Q: A tryptophan lies on the sheet of our target, a GTP-binding protein from the Asgard group. How does the starting minibinder meet that surface?

Target sequence: MSKIIAKVVFGGDGGVGKTTLIQRYLTGEFIDTTKITIGVGFYIHQMSYQGEDISLSVWDLGGQEQFKSMGIFDNYLKGAVVAVLMFDLTRALSIKGLETWHNFIDKEADTKIIIVGGKSDLPRDPLITEEIIKEAIKKYDAIRYIETSSANGLGVDLVFNEIARIALGKISDD

Starting minibinder: SPRPPRTIIIHFSLEELREVSRMSDAELEAWARRIVDEQLREQGLPDDPAANEEDFGEFMATAKEIRDIYRERFERLRRRNQ

The two are predicted to dock like this:
């Protein structure tokens, strides 16, 4: 029997907590964001979801500003089953950063988009209103919005459960 | 079947990406094998050769894709900046 294999790309401005969220889920540990390096992370993660074995190939562009100038975003998103577009609930401008990633999602691919608002354990930037979030969900055609805290773990499992659900749905005719 | 979660984690600096981008297939395979073996050992997982080979194969496929993407881009940047 073939295992389900799905490419997942995490996008968002530097410092929003992409790597921290991935690491919190994969290892159960909270990694101090001051240790985030400029570079890329790759993760091969084996999991079970609804009785099916799923292998996630997780791609994390840490310091994407350098990679934006290299013009690799379209190649990076190629073949992605899910794009997780993450912003920081404490920094309103990080919502604007999602547009860069969305612009490179191939309109011919059926990539599903999840928007994640990170750092939910910290005081929210008052400029991040429910209306601005609803506008982002509509603008980027996101099928799900999830708020997470990598510090206390809230929402982290839900992000990866949604990734798995989408991956399983791509195999079954949904 | 309840297998423990297995995870291969790699973070590259830009310098490390330059090094990987220049590797031949044989060099990349040897490098990937060392990374996978080391990380599976660090996780303290039971020895499971079939699962280890699956992890290596999937990691290797990803590593080739990343090497090829960055090889083209670093070479373009080098030529434009000379």
């Amino acid at each position: 029997m073939s295992k389900i294999i799905a490419k997942v790309v995490f996008g968002g401005d530097g410092g929003v907590g992409k790597t921290t969220l991935i690491q919190r889920y994969l290892t159960g540990e909270f990694i101090d964001t001051t240790k985030i390096t400029i570079g890329v992370g790759f993760y091969i993660h084996q999991m079970s979801y609804q009785g099916e074995d799923i292998s996630l190939s997780v791609w994390d562009l840490g310091g994407q500003e350098q990679f934006k100038s290299m013009g690799i975003f379209d190649n990076y998103l190629k073949g992605a089953v899910v794009a997780v577009l993450m912003f920081d609930l404490t920094r309103a401008l990080s919502i604007k950063g999602l547009e860069t990633w969305h612009n490179f999602i191939d309109k011919e691919a059926d990539t599903k988009i999840i928007i994640v608002g990170g750092k939910s354990d910290l005081p929210r930037d008052p400029l991040i209103t429910e209306e601005i979030i609803k506008e982002a969900i509509k603008k980027y055609d996101a099928i799900r919005y999830i708020e997470t805290s990598s510090a206390n773990g809230l929402g982290v499992d839900l992000v990866f459960n949604e990734i798995a659900r989408i991956a399983l749905g791509k195999i079954s005719d949904d | 079947s309840p297998r423990p979660p297995r995870t291969i984690i790699i973070h590259f600096s830009l310098e490390e990406l330059r090094e990987v981008s220049r590797m031949s297939d044989a060099e990349l395979e040897a490098w990937a094998r060392r990374i996978v073996d080391e990380q599976l050992r660090e996780q303290g997982l039971p020895d499971d050769p079939a699962a280890n080979e699956e992890d290596f194969g999937e990691f290797m496929a990803t590593a080739k894709e990343i090497r090829d993407i960055y090889r083209e881009r670093f070479e373009r940047l080098r030529r434009r900046n000379q």

A: The binder's third helix lies across that tryptophan, Trp59, and the target's Phe42, reaching a helical patch formed by target Phe67, Met70 and Ile72. Alongside, a binder strand pairs with the target's backbone from Val40 to Gln46. These structures are modeled, so every effect on binding is a prediction, not a measurement.

Q: Each change is to the binder. What happens with methionine in place of Arg6, histidine in place of Phe12 and aspartate in place of Glu65?

A: Predicted affinity decreases. Originally, Arg6 and Phe12 pair with the target strand, Phe12 rests against target Phe42, and Glu65 forms a salt bridge with target Lys7. The variant cannot be placed reliably, so its contacts are unknown. A more polar ring or a shorter acid could be responsible.

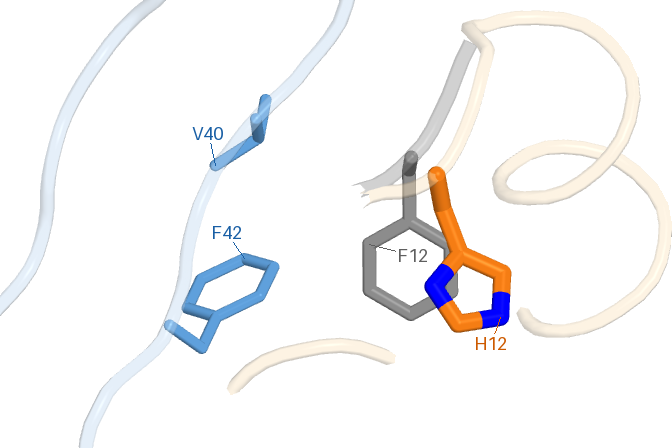
Histidine in place of Phe12 near target Val40 and Phe42, with the old side chain gray, the new one orange and target residues blue. Dashes in these pictures mark polar contacts in a single prediction; the text follows the consensus of the predictions, so the two can differ.

Q: What about leucine in place of Ile9 and glutamine in place of Phe59?

A: This pair decreases predicted affinity. Ile9 normally lies against target Tyr43, and Phe59 against target Ile44, but no dependable arrangement emerges for their replacements. A polar amide may suit Ile44 poorly, though the changes are not separated.

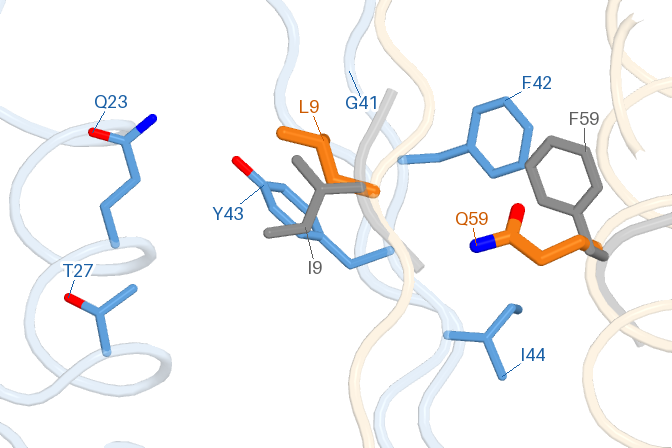
Leucine in place of Ile9 and glutamine in place of Phe59, near target Tyr43 and Ile44.

Q: And serine in place of Pro5, valine in place of Ile8 and serine in place of Leu14?

A: Predicted affinity holds about level. Position 5 only grazes the target either way, and Val8 keeps the backbone hydrogen bond to target Ile44. Ser14 gives up leucine's packing against target Gln66 and Phe67, which suggests that packing is dispensable here.

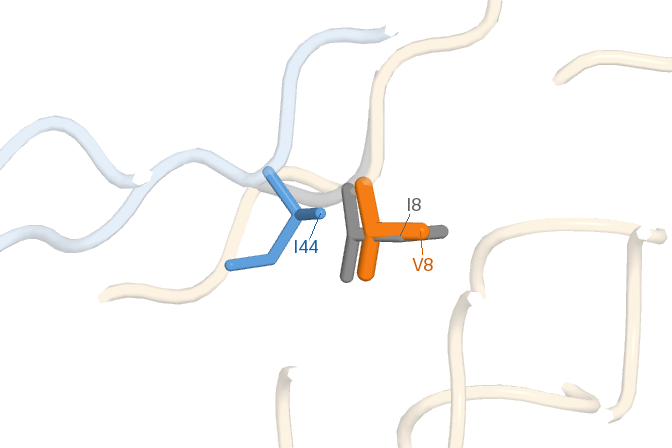
Valine in place of Ile8, beside target Ile44.

Q: How about leucine in place of Arg6, tyrosine in place of Glu54 and tryptophan in place of Phe74?

A: There is little difference in predicted affinity. Leu6 loses the backbone bond to target Gln46, Tyr54 trades a salt bridge with target Lys3 for hydrogen bonding and packing, and Trp74 still meets target Met70. Gains and losses may cancel.

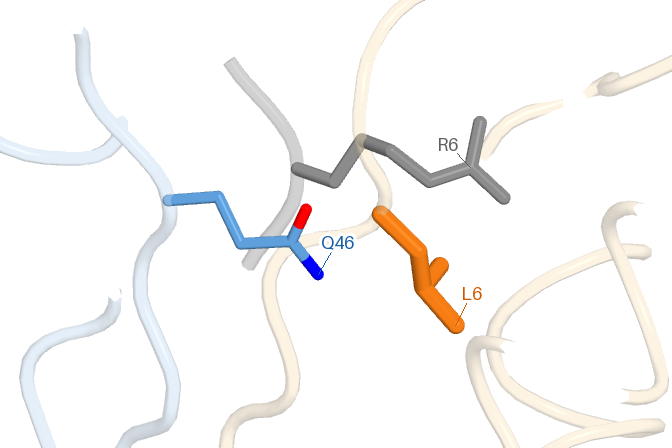
Leucine in place of Arg6, beside target Gln46.

Q: What follows from valine in place of Phe12 and asparagine in place of Leu14?

A: Predicted affinity stays about the same. Val12 preserves the backbone bond to target Val40 and the contact with target Phe42, so an aromatic ring seems unnecessary there. Asn14 lets go of target Phe67, as do binder Leu17 and Tyr70, with no evident net cost.

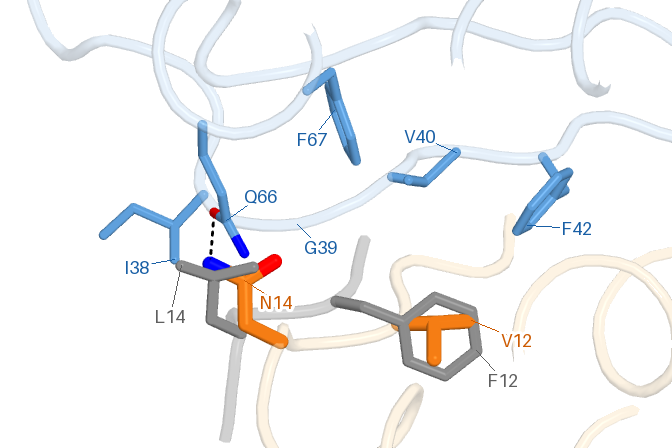
Valine in place of Phe12 and asparagine in place of Leu14, near target Val40, Phe42 and Phe67.

Q: What does isoleucine in place of Thr7 do?

A: It decreases predicted affinity. Thr7 touches target Leu26 and hydrogen-bonds to target His45, whereas the variant has no trustworthy placement. Isoleucine keeps threonine's branching but lacks its hydroxyl, so that polar group probably matters.

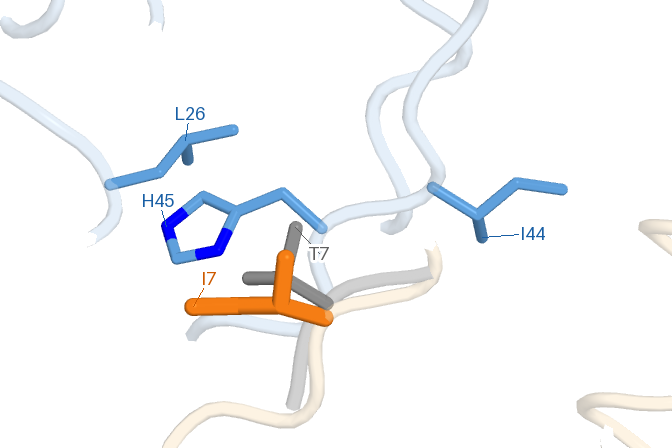
Isoleucine in place of Thr7, near target Leu26 and His45.

Q: And leucine in place of His11?

A: Predicted affinity is essentially unchanged. His11 sits against target Thr19, Gly41 and Tyr43, hydrogen-bonding to the tyrosine. Leucine instead meets target Ile38 and Tyr43, and this nonpolar contact may offset the lost bond.

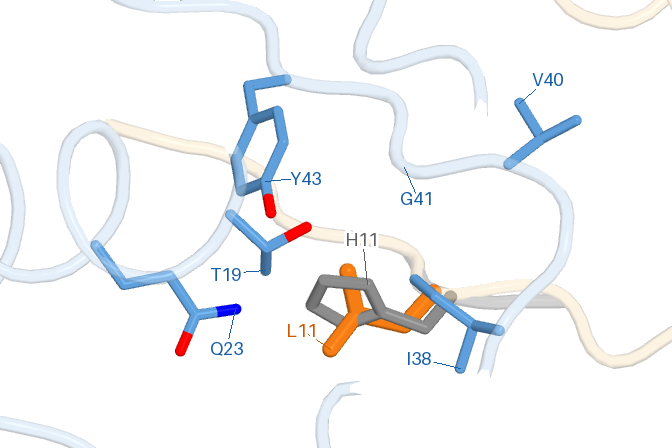
Leucine in place of His11, among target Thr19, Ile38, Gly41 and Tyr43.

Q: What about tryptophan in place of Ile8?

A: Predicted affinity hardly moves, and the start remains the best design so far. Trp8 retains the backbone bond to target Ile44 and adds packing against it. Since valine, isoleucine and tryptophan all fare similarly, this position seems to contribute mainly through its backbone.

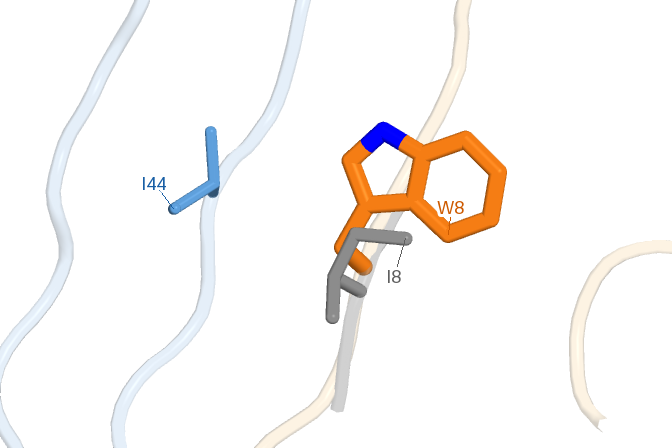
Tryptophan in place of Ile8, beside target Ile44.

Q: What happens with phenylalanine in place of Tyr70?

A: Predicted affinity increases, making this the best design so far. The ring keeps its contacts with target Phe67, Met70 and Ile72 and now reaches target Val40. Binder Arg73 also gains a hydrogen bond to the backbone of target Gly71. Burying a hydroxyl without a partner is costly, so removing it plausibly suits this oily pocket.

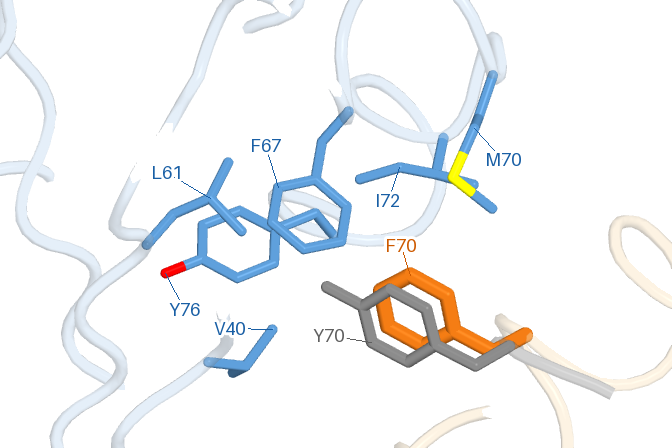
Phenylalanine in place of Tyr70, among target Val40, Phe67, Met70 and Ile72.

Q: With Phe70 carried forward, what about tyrosine in place of Arg73?

A: The change increases predicted affinity and is kept. Arginine hydrogen-bonds to the backbone of target Met70 and Gly71. Tyrosine gives that up, but adds target Phe67 to its packing against Met70 and Ile72, while binder Arg76 takes over the bond to Met70. An aromatic ring probably covers this hydrophobic patch better, even though some neighboring contacts disappear.

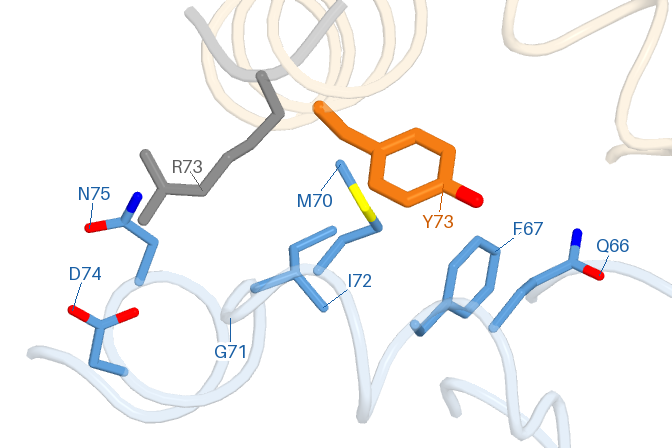
Tyrosine in place of Arg73, near target Phe67, Met70, Gly71 and Ile72.

Q: How does that design respond to glutamate in place of Ile10 and tryptophan in place of Phe59?

A: Its predicted affinity is much the same, so neither is retained. Glu10 maintains the backbone bond to target Phe42. Binder Phe59 only brushes target Ile44 in this design, while tryptophan presses against both Phe42 and Ile44. Binder Thr62 loses packing, however, perhaps canceling any benefit.

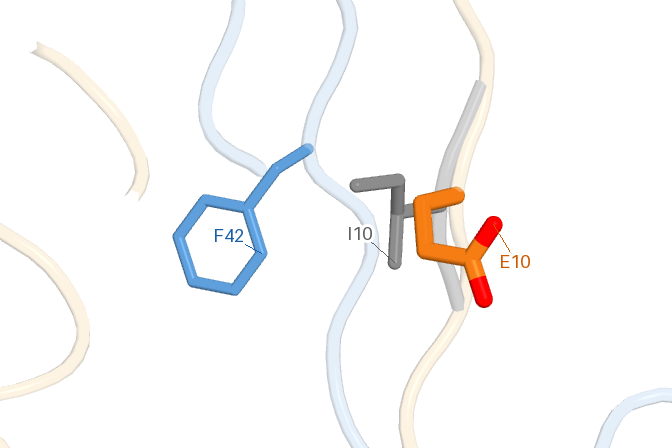
Glutamate in place of Ile10, beside target Phe42.

Q: And asparagine in place of Pro2 with tryptophan in place of Glu65?

A: Predicted affinity decreases. Position 2 makes no lasting contact in either form. Trp65 lies against target Lys7 and Trp59 but cannot form glutamate's salt bridge to the lysine. Losing that charge pairing is the likelier cause, though it is not isolated.

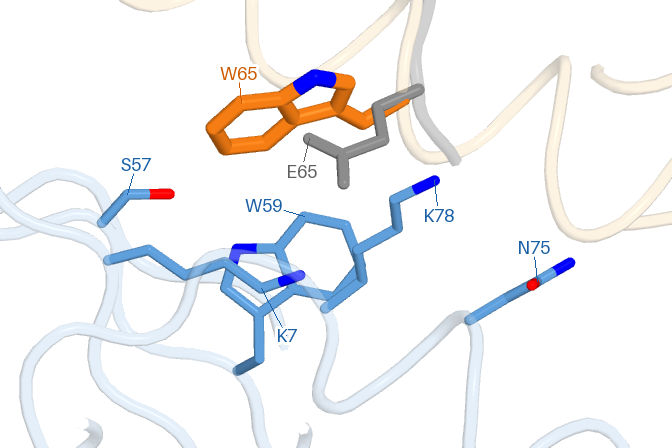
Tryptophan in place of Glu65, near target Lys7 and Trp59.

Q: What does leucine in place of Arg76 do?

A: It leaves predicted affinity roughly steady, and arginine stays. Leucine loses the hydrogen bonds to the backbone of target Met70 and Gly71 and merely skims Met70. Those bonds may be worth little because water can replace them.

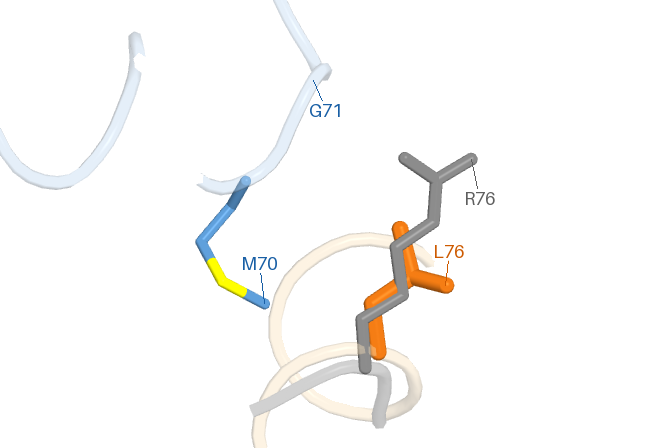
Leucine in place of Arg76, near target Met70 and Gly71.

Q: How about histidine in place of Ile9 and valine in place of Asp55?

A: Together they increase predicted affinity, and both join the best design so far. His9 rests on target Tyr43 as isoleucine does. Val55 exchanges a hydrogen bond to target Gln46 for packing against target Ile44 and Gln46, and binder Glu58 also reaches Ile44. Better cover for that nonpolar residue is a reasonable explanation, but either change could contribute.

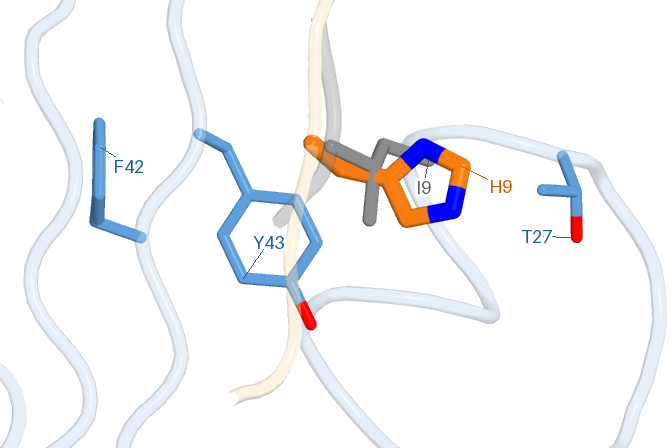
Histidine in place of Ile9, near target Thr27, Phe42 and Tyr43.

Q: What comes of valine in place of Ile10, leucine in place of Phe12 and asparagine in place of Ser13?

A: Predicted affinity increases greatly, and all three are carried forward. Val10 and Leu12 preserve the strand pairing, but position 12 shifts its packing from target Phe42 to Val40. Asn13 makes only glancing contact. Elsewhere, binder Leu14 gains a backbone hydrogen bond to target Ile38, binder Leu17 regains target Phe67, and binder Ala63 meets target Phe42. Smaller side chains may let strand and helix settle closer, extending the pairing.

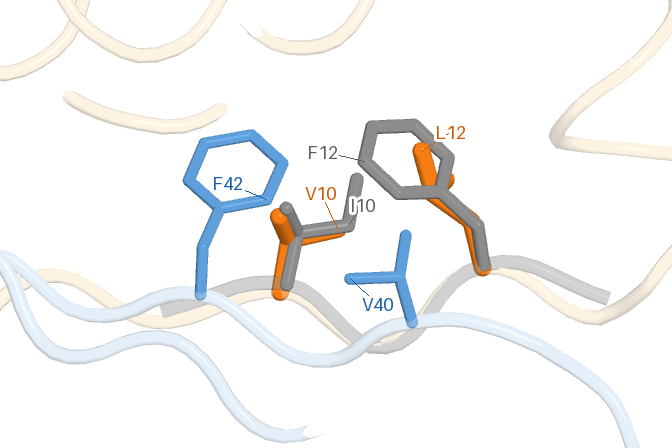
Leucine in place of Phe12 and valine in place of Ile10, near target Val40 and Phe42.

Q: And serine in place of Asn13?

A: Predicted affinity is about equal, so Asn13 stays. Either residue only skirts the target loop around Ile38 and Gly39. This reversal suggests that the preceding gain comes from Val10, Leu12 or both.

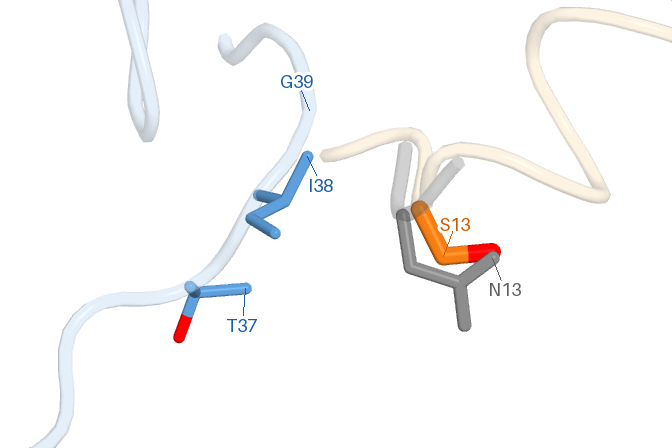
Serine in place of Asn13, near target Thr37, Ile38 and Gly39.

Q: Which design is best overall?

A: It combines His9, Val10, Leu12, Asn13, Val55, Phe70 and Tyr73. Its predicted affinity is far above that of the start, and its interface is modeled with confidence.

Its sequence is: SPRPPRTIHVHLNLEELREVSRMSDAELEAWARRIVDEQLREQGLPDDPAANEEVFGEFMATAKEIRDIFREYFERLRRRNQ

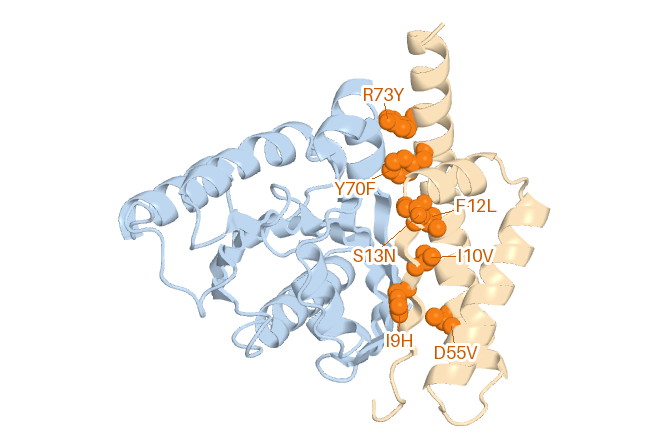
The whole final complex, with the target pale blue, the binder pale orange and side chains that differ from the start as orange spheres.

Q: What does this target want from a binder?

A: The predictions favor a paired strand backed by a helix with a hydrophobic face. Binder positions 6, 8, 10, 12 and 14 bond to the target backbone from Gln46 to Ile38. Side chains can vary at 8, 11 and 14, while compact aliphatic residues at 10 and 12 do best as a pair. Position 7 favors threonine, which can hydrogen-bond to target His45.

On the helix, binder Thr62, Ile66 and Ile69 cover target Trp59. The predictions favor phenylalanine at 70 and tyrosine at 73 for the patch around target Phe67 and Ile72, and glutamate at 65 opposite target Lys7. Valine at 55, beside target Ile44, is favored together with histidine at 9.

The clearest things to avoid are a hydroxyl on the ring at binder position 70 and isoleucine at 7. Histidine at 12, glutamine at 59 and replacements for Glu65 also deserve caution, although their decreases in predicted affinity all come alongside other changes.